# Nanobody interface review: TrbM

The target is the TrbM protein from Halomonadaceae, possibly a single domain of it.

Target sequence: MRFFILIAGLFAAPFAMGQDLPRYDPEAYCQADTDSNSLYNLCIDDEQHYYDALRQRWSDVPADIKRYCIDDNQAGTGRPSYSMLELCISDEVDAAENESSFSFD

Starting nanobody, numbered sequentially along the chain: DVQLQESGGGSVQAGGSLTLSCTASGLVSRIYLMGWYRQAPGKERELIATISSGGFTYYKDSVQGRFIITRDNTGDNTKSTVTLQMNRLKPEDTAVYYCNTREYSTGEQTWGQGTRVTVSS

This is the structural model for those sequences.
């Protein structure tokens, strides 16, 4: 019967959603990046912009790309940032969609 | 590494307009800020306009409303271009203009060779 608990029986565990969007510290990142109040404000505005963009797309990002980019952002010599995370995510998604190939032709 | 190619500049009468261009090449994905400093004879180099990768801008008060900075990142990952449209130029705008980039995380800066702008009365 169509009305059965099949809806409840979907048990739709999210398909491999990967890690949650990490919580960084944009104020600490931006403070370390510049001595200027004007440049600090630019940095904060940029971090807010990229955080907002990441929030909206995060569920659509493949889990392996999330893992790679989070790990890459933490392995750097500076503090992690949302701008660097978004850059990595966008680059990895684009690369996955536009794979290069090699030929000996 | 990042390399900068500057263009534009020259001489113009007061009230005129000029456009400066700066193209960064190499590992441009690491660039957070692109913009211009200027240095007039006998004066210190000063930041006049810069634009972040997210499109946020800063202008020094003396150029606000006259200068417009834009950044084009829509090409491939090997080049990024910033443009400074300078309108209603004044003799006080006479300087050498230096393209500058600042990297994410490290804050490492790269400087152009400088572009001379002369505004005659």

Every structure and binding effect described here is computed, not measured.

## The CDR loops and the target's helices

Should G54Q and Y104K be adopted together, the target is predicted to be held far more weakly. In the starting design, our first template, the backbone of Gly54 in CDR2 hydrogen-bonds to the target's Asp46 and Tyr50, while Tyr104 in CDR3 rests against its Ser83 and Met84. The variant has no reliable pose. Glutamine may crowd a close approach and lysine may replace the ring poorly, but their effects cannot be separated.

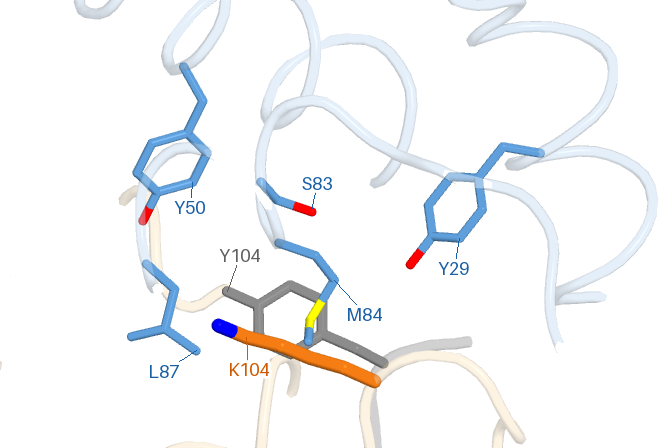
Y104K near the target's Ser83 and Met84, with the old side chain gray, the new one orange and target residues blue. In every panel, a dashed line is a polar contact in that particular model; only those that persist from model to model count as bonds in the text.

Where Y32E and S105N are made, predicted affinity falls sharply. The binder's Tyr32 in CDR1 lies against the target's Cys43 and Asp46 and hydrogen-bonds to the Cys43 backbone; the backbone of Ser105 in CDR3 bonds to the target's Tyr29. No dependable placement emerges. A glutamate beside Asp46 could be repelled, though this pair does not isolate that effect.

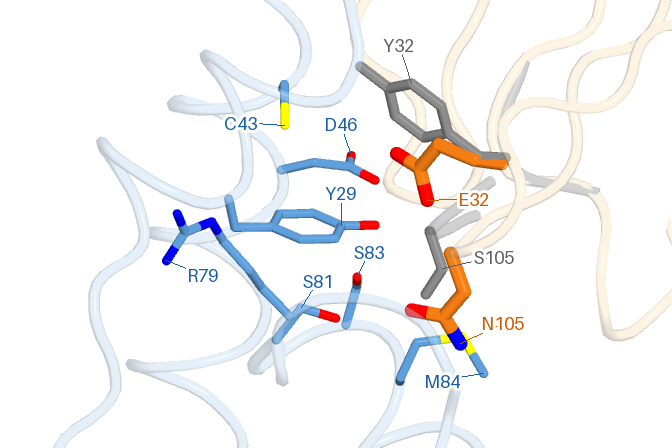
Y32E and S105N with the target's Tyr29, Cys43 and Asp46.

With F56Y and S105N in place, the modelled binder appears to underperform the template badly. Phe56 in CDR2 covers the target's Asp45, Asp46 and His49. An added hydroxyl may be hard to accommodate there, but the pose is uncertain and Ser105 changes too.

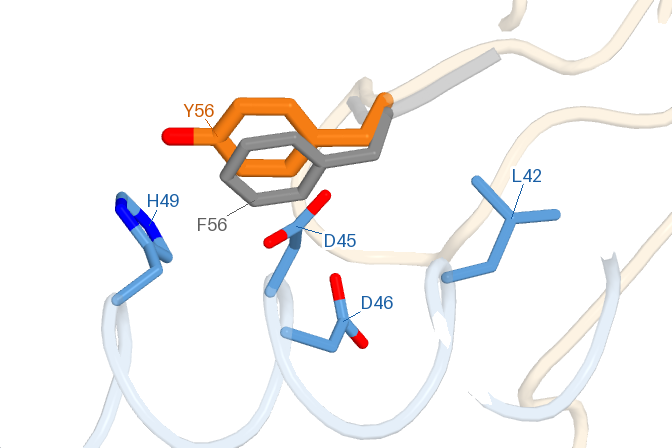
F56Y beside the target's Asp45, Asp46 and His49.

Next is Y58R, and computed affinity is much worse. Tyr58 in CDR2 leans on the target's Ser38, and the arginine variant cannot be placed with confidence. A flat ring may suit this spot better than a flexible, charged chain.

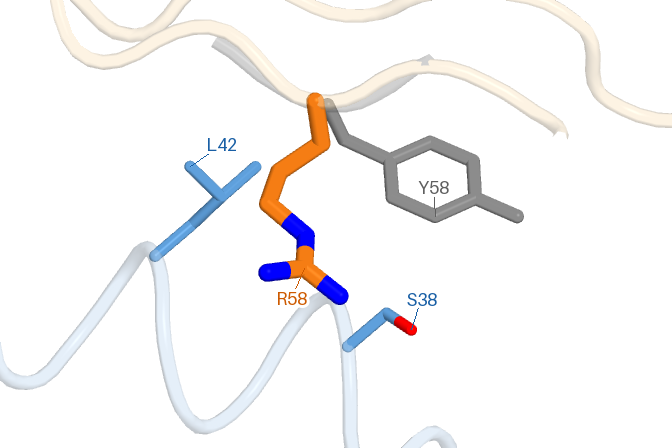
Y58R near the target's Ser38 and Leu42.

Should S53H be adopted, a weaker hold on the target is expected. Ser53 in CDR2 hydrogen-bonds to the target's Asp46 and Tyr50, also reaching Tyr50 through its backbone. Histidine yields no trustworthy pose, perhaps because its ring cannot make those bonds in so little space.

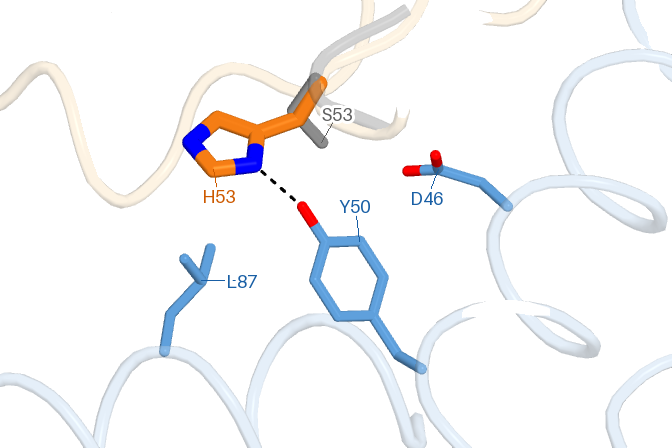
S53H with the target's Asp46, Tyr50 and Leu87.

Where R102G is made, predicted affinity drops steeply and the pose becomes unreliable. Arg102 in CDR3 only grazes the target's Asp33, so direct contact hardly explains the loss. Glycine may loosen the loop, and it removes a positive charge near an acidic surface.

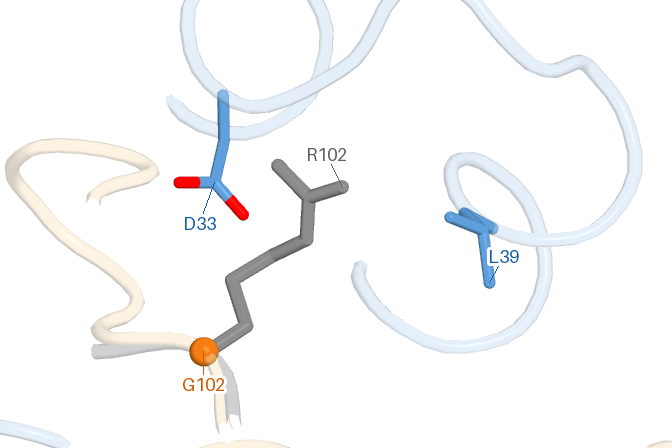
R102G near the target's Asp33 and Leu39.

With L33Y and G55S in place, the binder is predicted to fall far short of the template. Leu33 in CDR1 makes a hydrophobic contact with the target's Leu42, and Gly55 in CDR2 just brushes its Asp46. Both substitutions add bulk, and with no credible pose, either could be responsible.

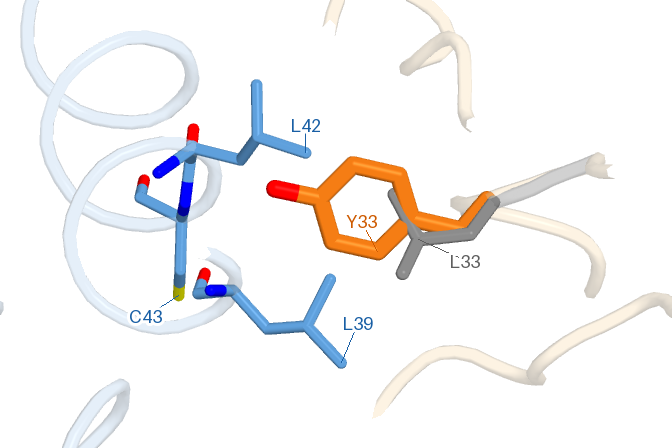
L33Y beside the target's Leu39, Leu42 and Cys43.

## The rim of the interface

For T106Y, computed affinity improves. Thr106 in CDR3 scarcely reaches the target's Thr77, whereas tyrosine settles against its Ala32 and Gly78 and gains a backbone hydrogen bond to its Asp33. The larger ring probably covers surface that threonine leaves exposed. This variant becomes the template.

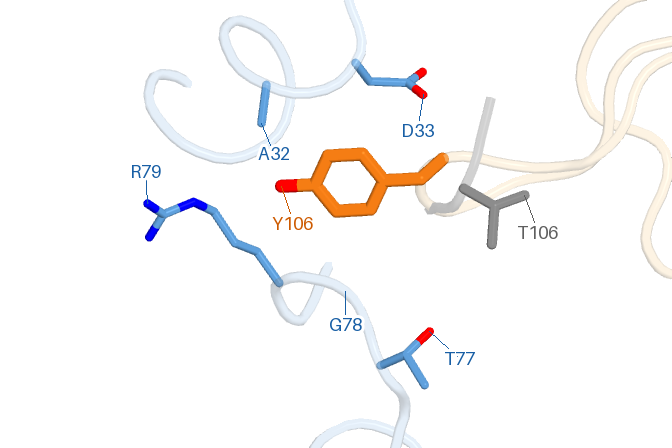
T106Y among the target's Ala32, Asp33, Thr77 and Gly78.

Should S29K be adopted, the target is expected to be held more tightly. Ser29 in CDR1 makes only a glancing contact with the target's Leu87. Lysine lies against the target's Asp91 and forms a salt bridge with it, so its length and charge both seem useful. S29K joins T106Y in the template.

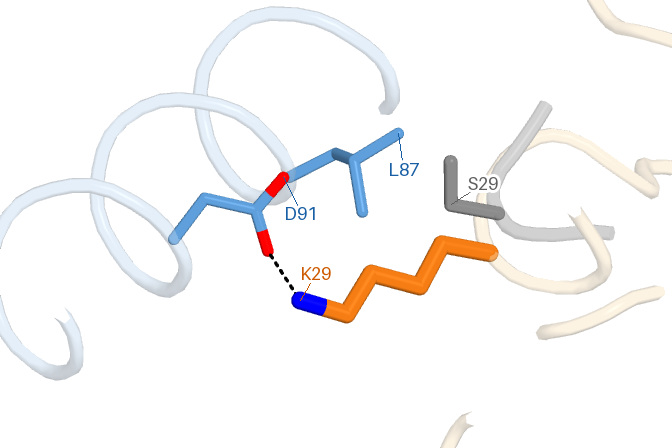
S29K with the target's Leu87 and Asp91.

Where T57P and Y58I are made in CDR2, modelled affinity declines heavily, leaving no convincing pose. Thr57 is only just in contact with the target's Leu42, and Tyr58 sits on its Ser38. Proline may distort the backbone, and isoleucine, like the earlier arginine, removes the ring. Neither can be blamed alone.

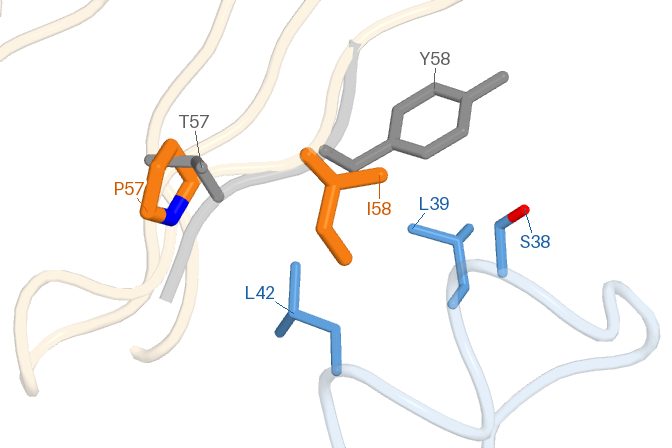
T57P and Y58I near the target's Ser38, Leu39 and Leu42.

## The central face and its acidic neighbors

With Y104V in place, the modelled binder appears to underperform the template. Tyrosine spans the target's Ser83 and Met84, but valine reaches only Met84. The binder's Tyr32 also shifts its packing from the target's Leu42 to Cys43. Valine is probably too short to cover the patch.

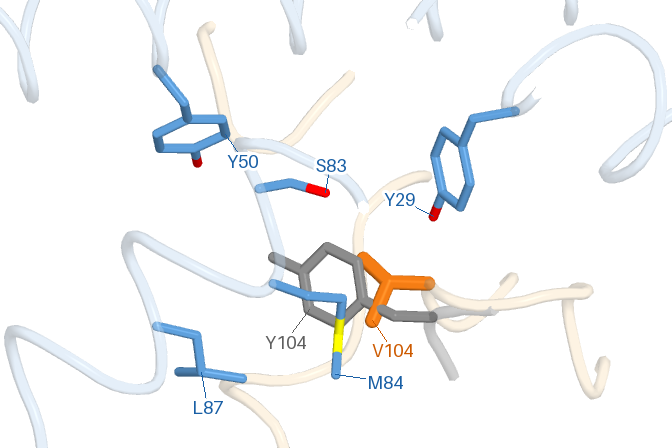
Y104V beside the target's Ser83 and Met84.

For Y32F with S105N, predicted affinity improves, and both enter the template. By this stage the binder's Tyr32 lies on the target's Leu42 and Asp46, without its original hydrogen bond, so the hydroxyl may be dispensable. Phenylalanine keeps those contacts and adds Cys43. Asn105 retains the backbone bond to the target's Tyr29 and adds one to its Asp33.

Elsewhere, the binder's Leu33 gains packing on the target's Leu39 and Leu42, as the binder's Leu47 and Ser52 lose those respective contacts. Tyr104 also gains a hydrogen bond to the target's Asp46. Neither substitution can take sole credit, but Asn105 is evidently tolerated here, which casts suspicion on its earlier partners, Y32E and F56Y.

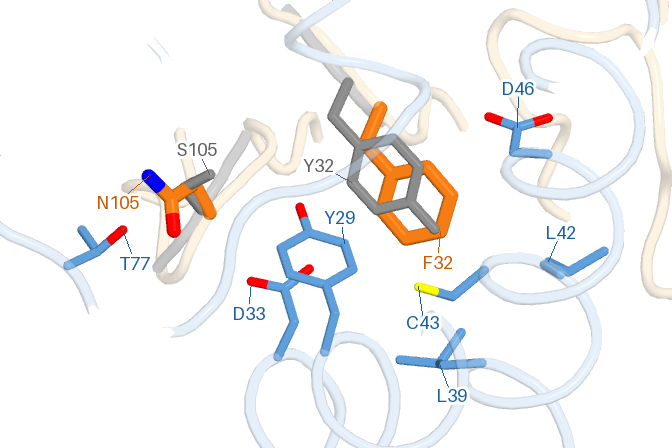
Y32F and S105N with the target's Tyr29, Asp33, Leu42, Cys43 and Asp46.

Should L33E be adopted, the predicted hold on the target weakens greatly. The binder's Leu33 now nestles against the target's Leu39 and Leu42, and glutamate gives no stable prediction of the pose. Burying a charge against two leucines is likely to be costly.

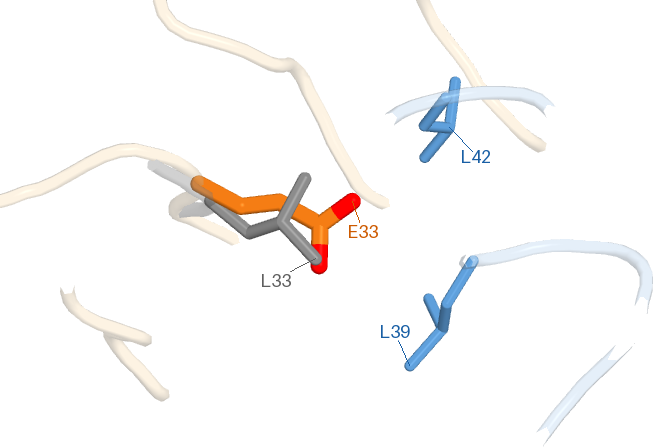
L33E facing the target's Leu39 and Leu42.

Where L33S is made, computed affinity slips. Serine gives up the contact with the target's Leu42 and hardly meets Leu39. The binder's Arg102 moves onto that Leu39, while Tyr104 loses its bond to the target's Asp46. A small polar residue seems to leave the patch underfilled, a milder penalty than a charge.

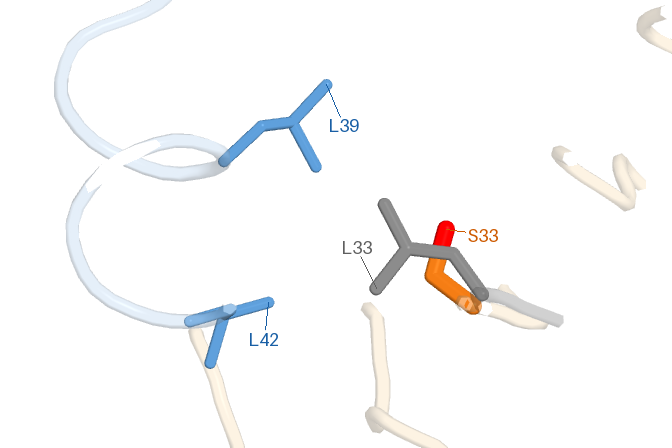
L33S facing the target's Leu39 and Leu42.

With S53Y in place, the binder is predicted to trail the template by a wide margin. Tyrosine rests on the target's Tyr50 but forfeits serine's hydrogen bonds to Asp46 and Tyr50. In CDR1, Lys29 loses its packing on the target's Leu87 and its salt bridge to Asp91, and Phe32 comes away from Asp46. Together with S53H, this suggests that a ring here disturbs a close fit.

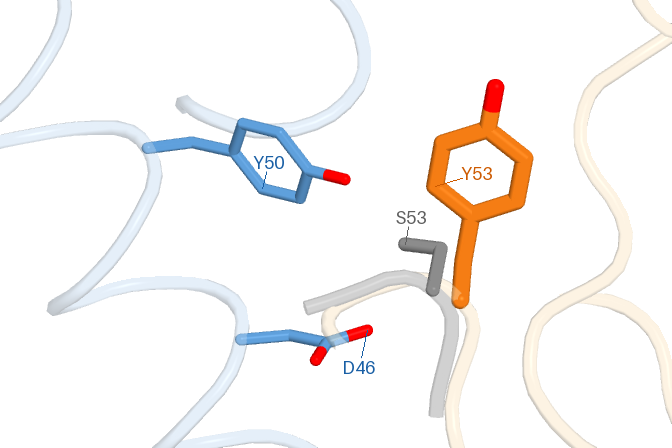
S53Y with the target's Asp46 and Tyr50.

For G54A, computed affinity is about the same, and the template keeps glycine. Alanine trades glycine's backbone bond to the target's Asp46 for packing against Asp46, His49 and Tyr50. The gain and loss may roughly cancel.

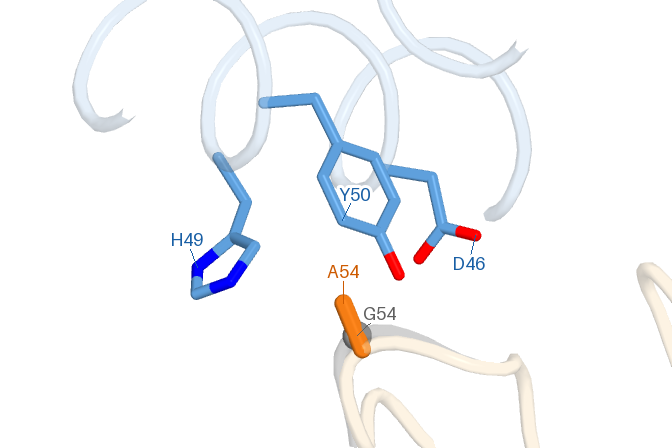
G54A beside the target's Asp46, His49 and Tyr50.

Should R102E be adopted, the target is expected to be held more weakly. In this template, Arg102 forms a salt bridge with the target's Asp35. Glutamate loses it and brings a negative charge close to the target's Asp33. New packing by the binder's Leu47 on the target's Leu39, and by Asn105 on the target's Tyr29, apparently does not compensate. As with R102G, losing the positive charge may be part of the cost.

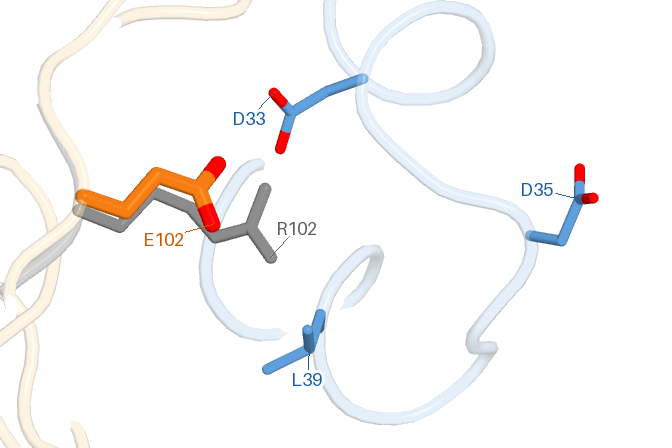
R102E near the target's Asp33, Asp35 and Leu39.

## The complex as a whole

The best design carries S29K, Y32F, S105N and T106Y. It is predicted to bind far better than the starting nanobody, with moderate confidence in the modelled interface.

Final sequence: DVQLQESGGGSVQAGGSLTLSCTASGLVKRIFLMGWYRQAPGKERELIATISSGGFTYYKDSVQGRFIITRDNTGDNTKSTVTLQMNRLKPEDTAVYYCNTREYNYGEQTWGQGTRVTVSS

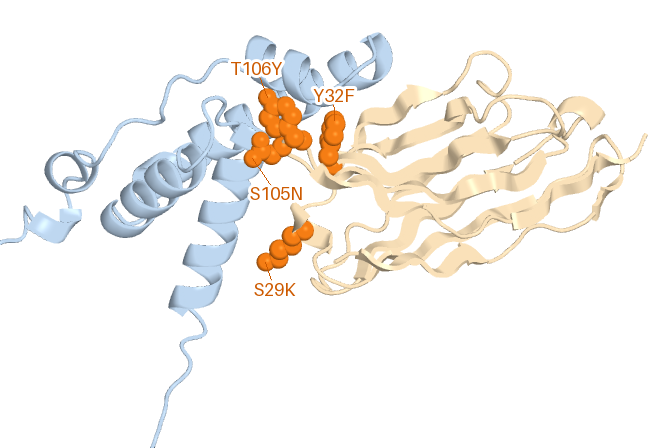
The final complex, with the target pale blue, the binder pale orange and the side chains that differ from the start as orange spheres.

## What TrbM wants from a binder

The predictions favor an interface centered on the target's Asp46. The binder's Ser52, Ser53, Tyr104 and Gly54 backbone all hydrogen-bond to it, with Phe32 and Phe56 packed alongside. Binder position 53 suits a small polar side chain that also reaches the target's Tyr50, and position 54 accepts glycine or alanine. Next door, the target's Leu39, Leu42 and Cys43 favor hydrophobic partners, supplied by Phe32 and Leu33.

Farther out, the models favor aromatic rings: Tyr58 on the target's Ser38, Tyr104 across its Ser83 and Met84, and Tyr106 by its Ala32 and Asp33. The backbone at binder positions 105 and 106 adds hydrogen bonds to the target's Tyr29 and Asp33. Long, positive side chains suit binder positions 29 and 102, opposite the target's Asp91 and Asp35.

The predictions argue against rings at binder position 53, serine or glutamate at 33, arginine at 58, valine at 104, and glycine or glutamate at 102. Glutamate at 32 and tyrosine at 56 are also suspect, though each is seen only alongside another substitution.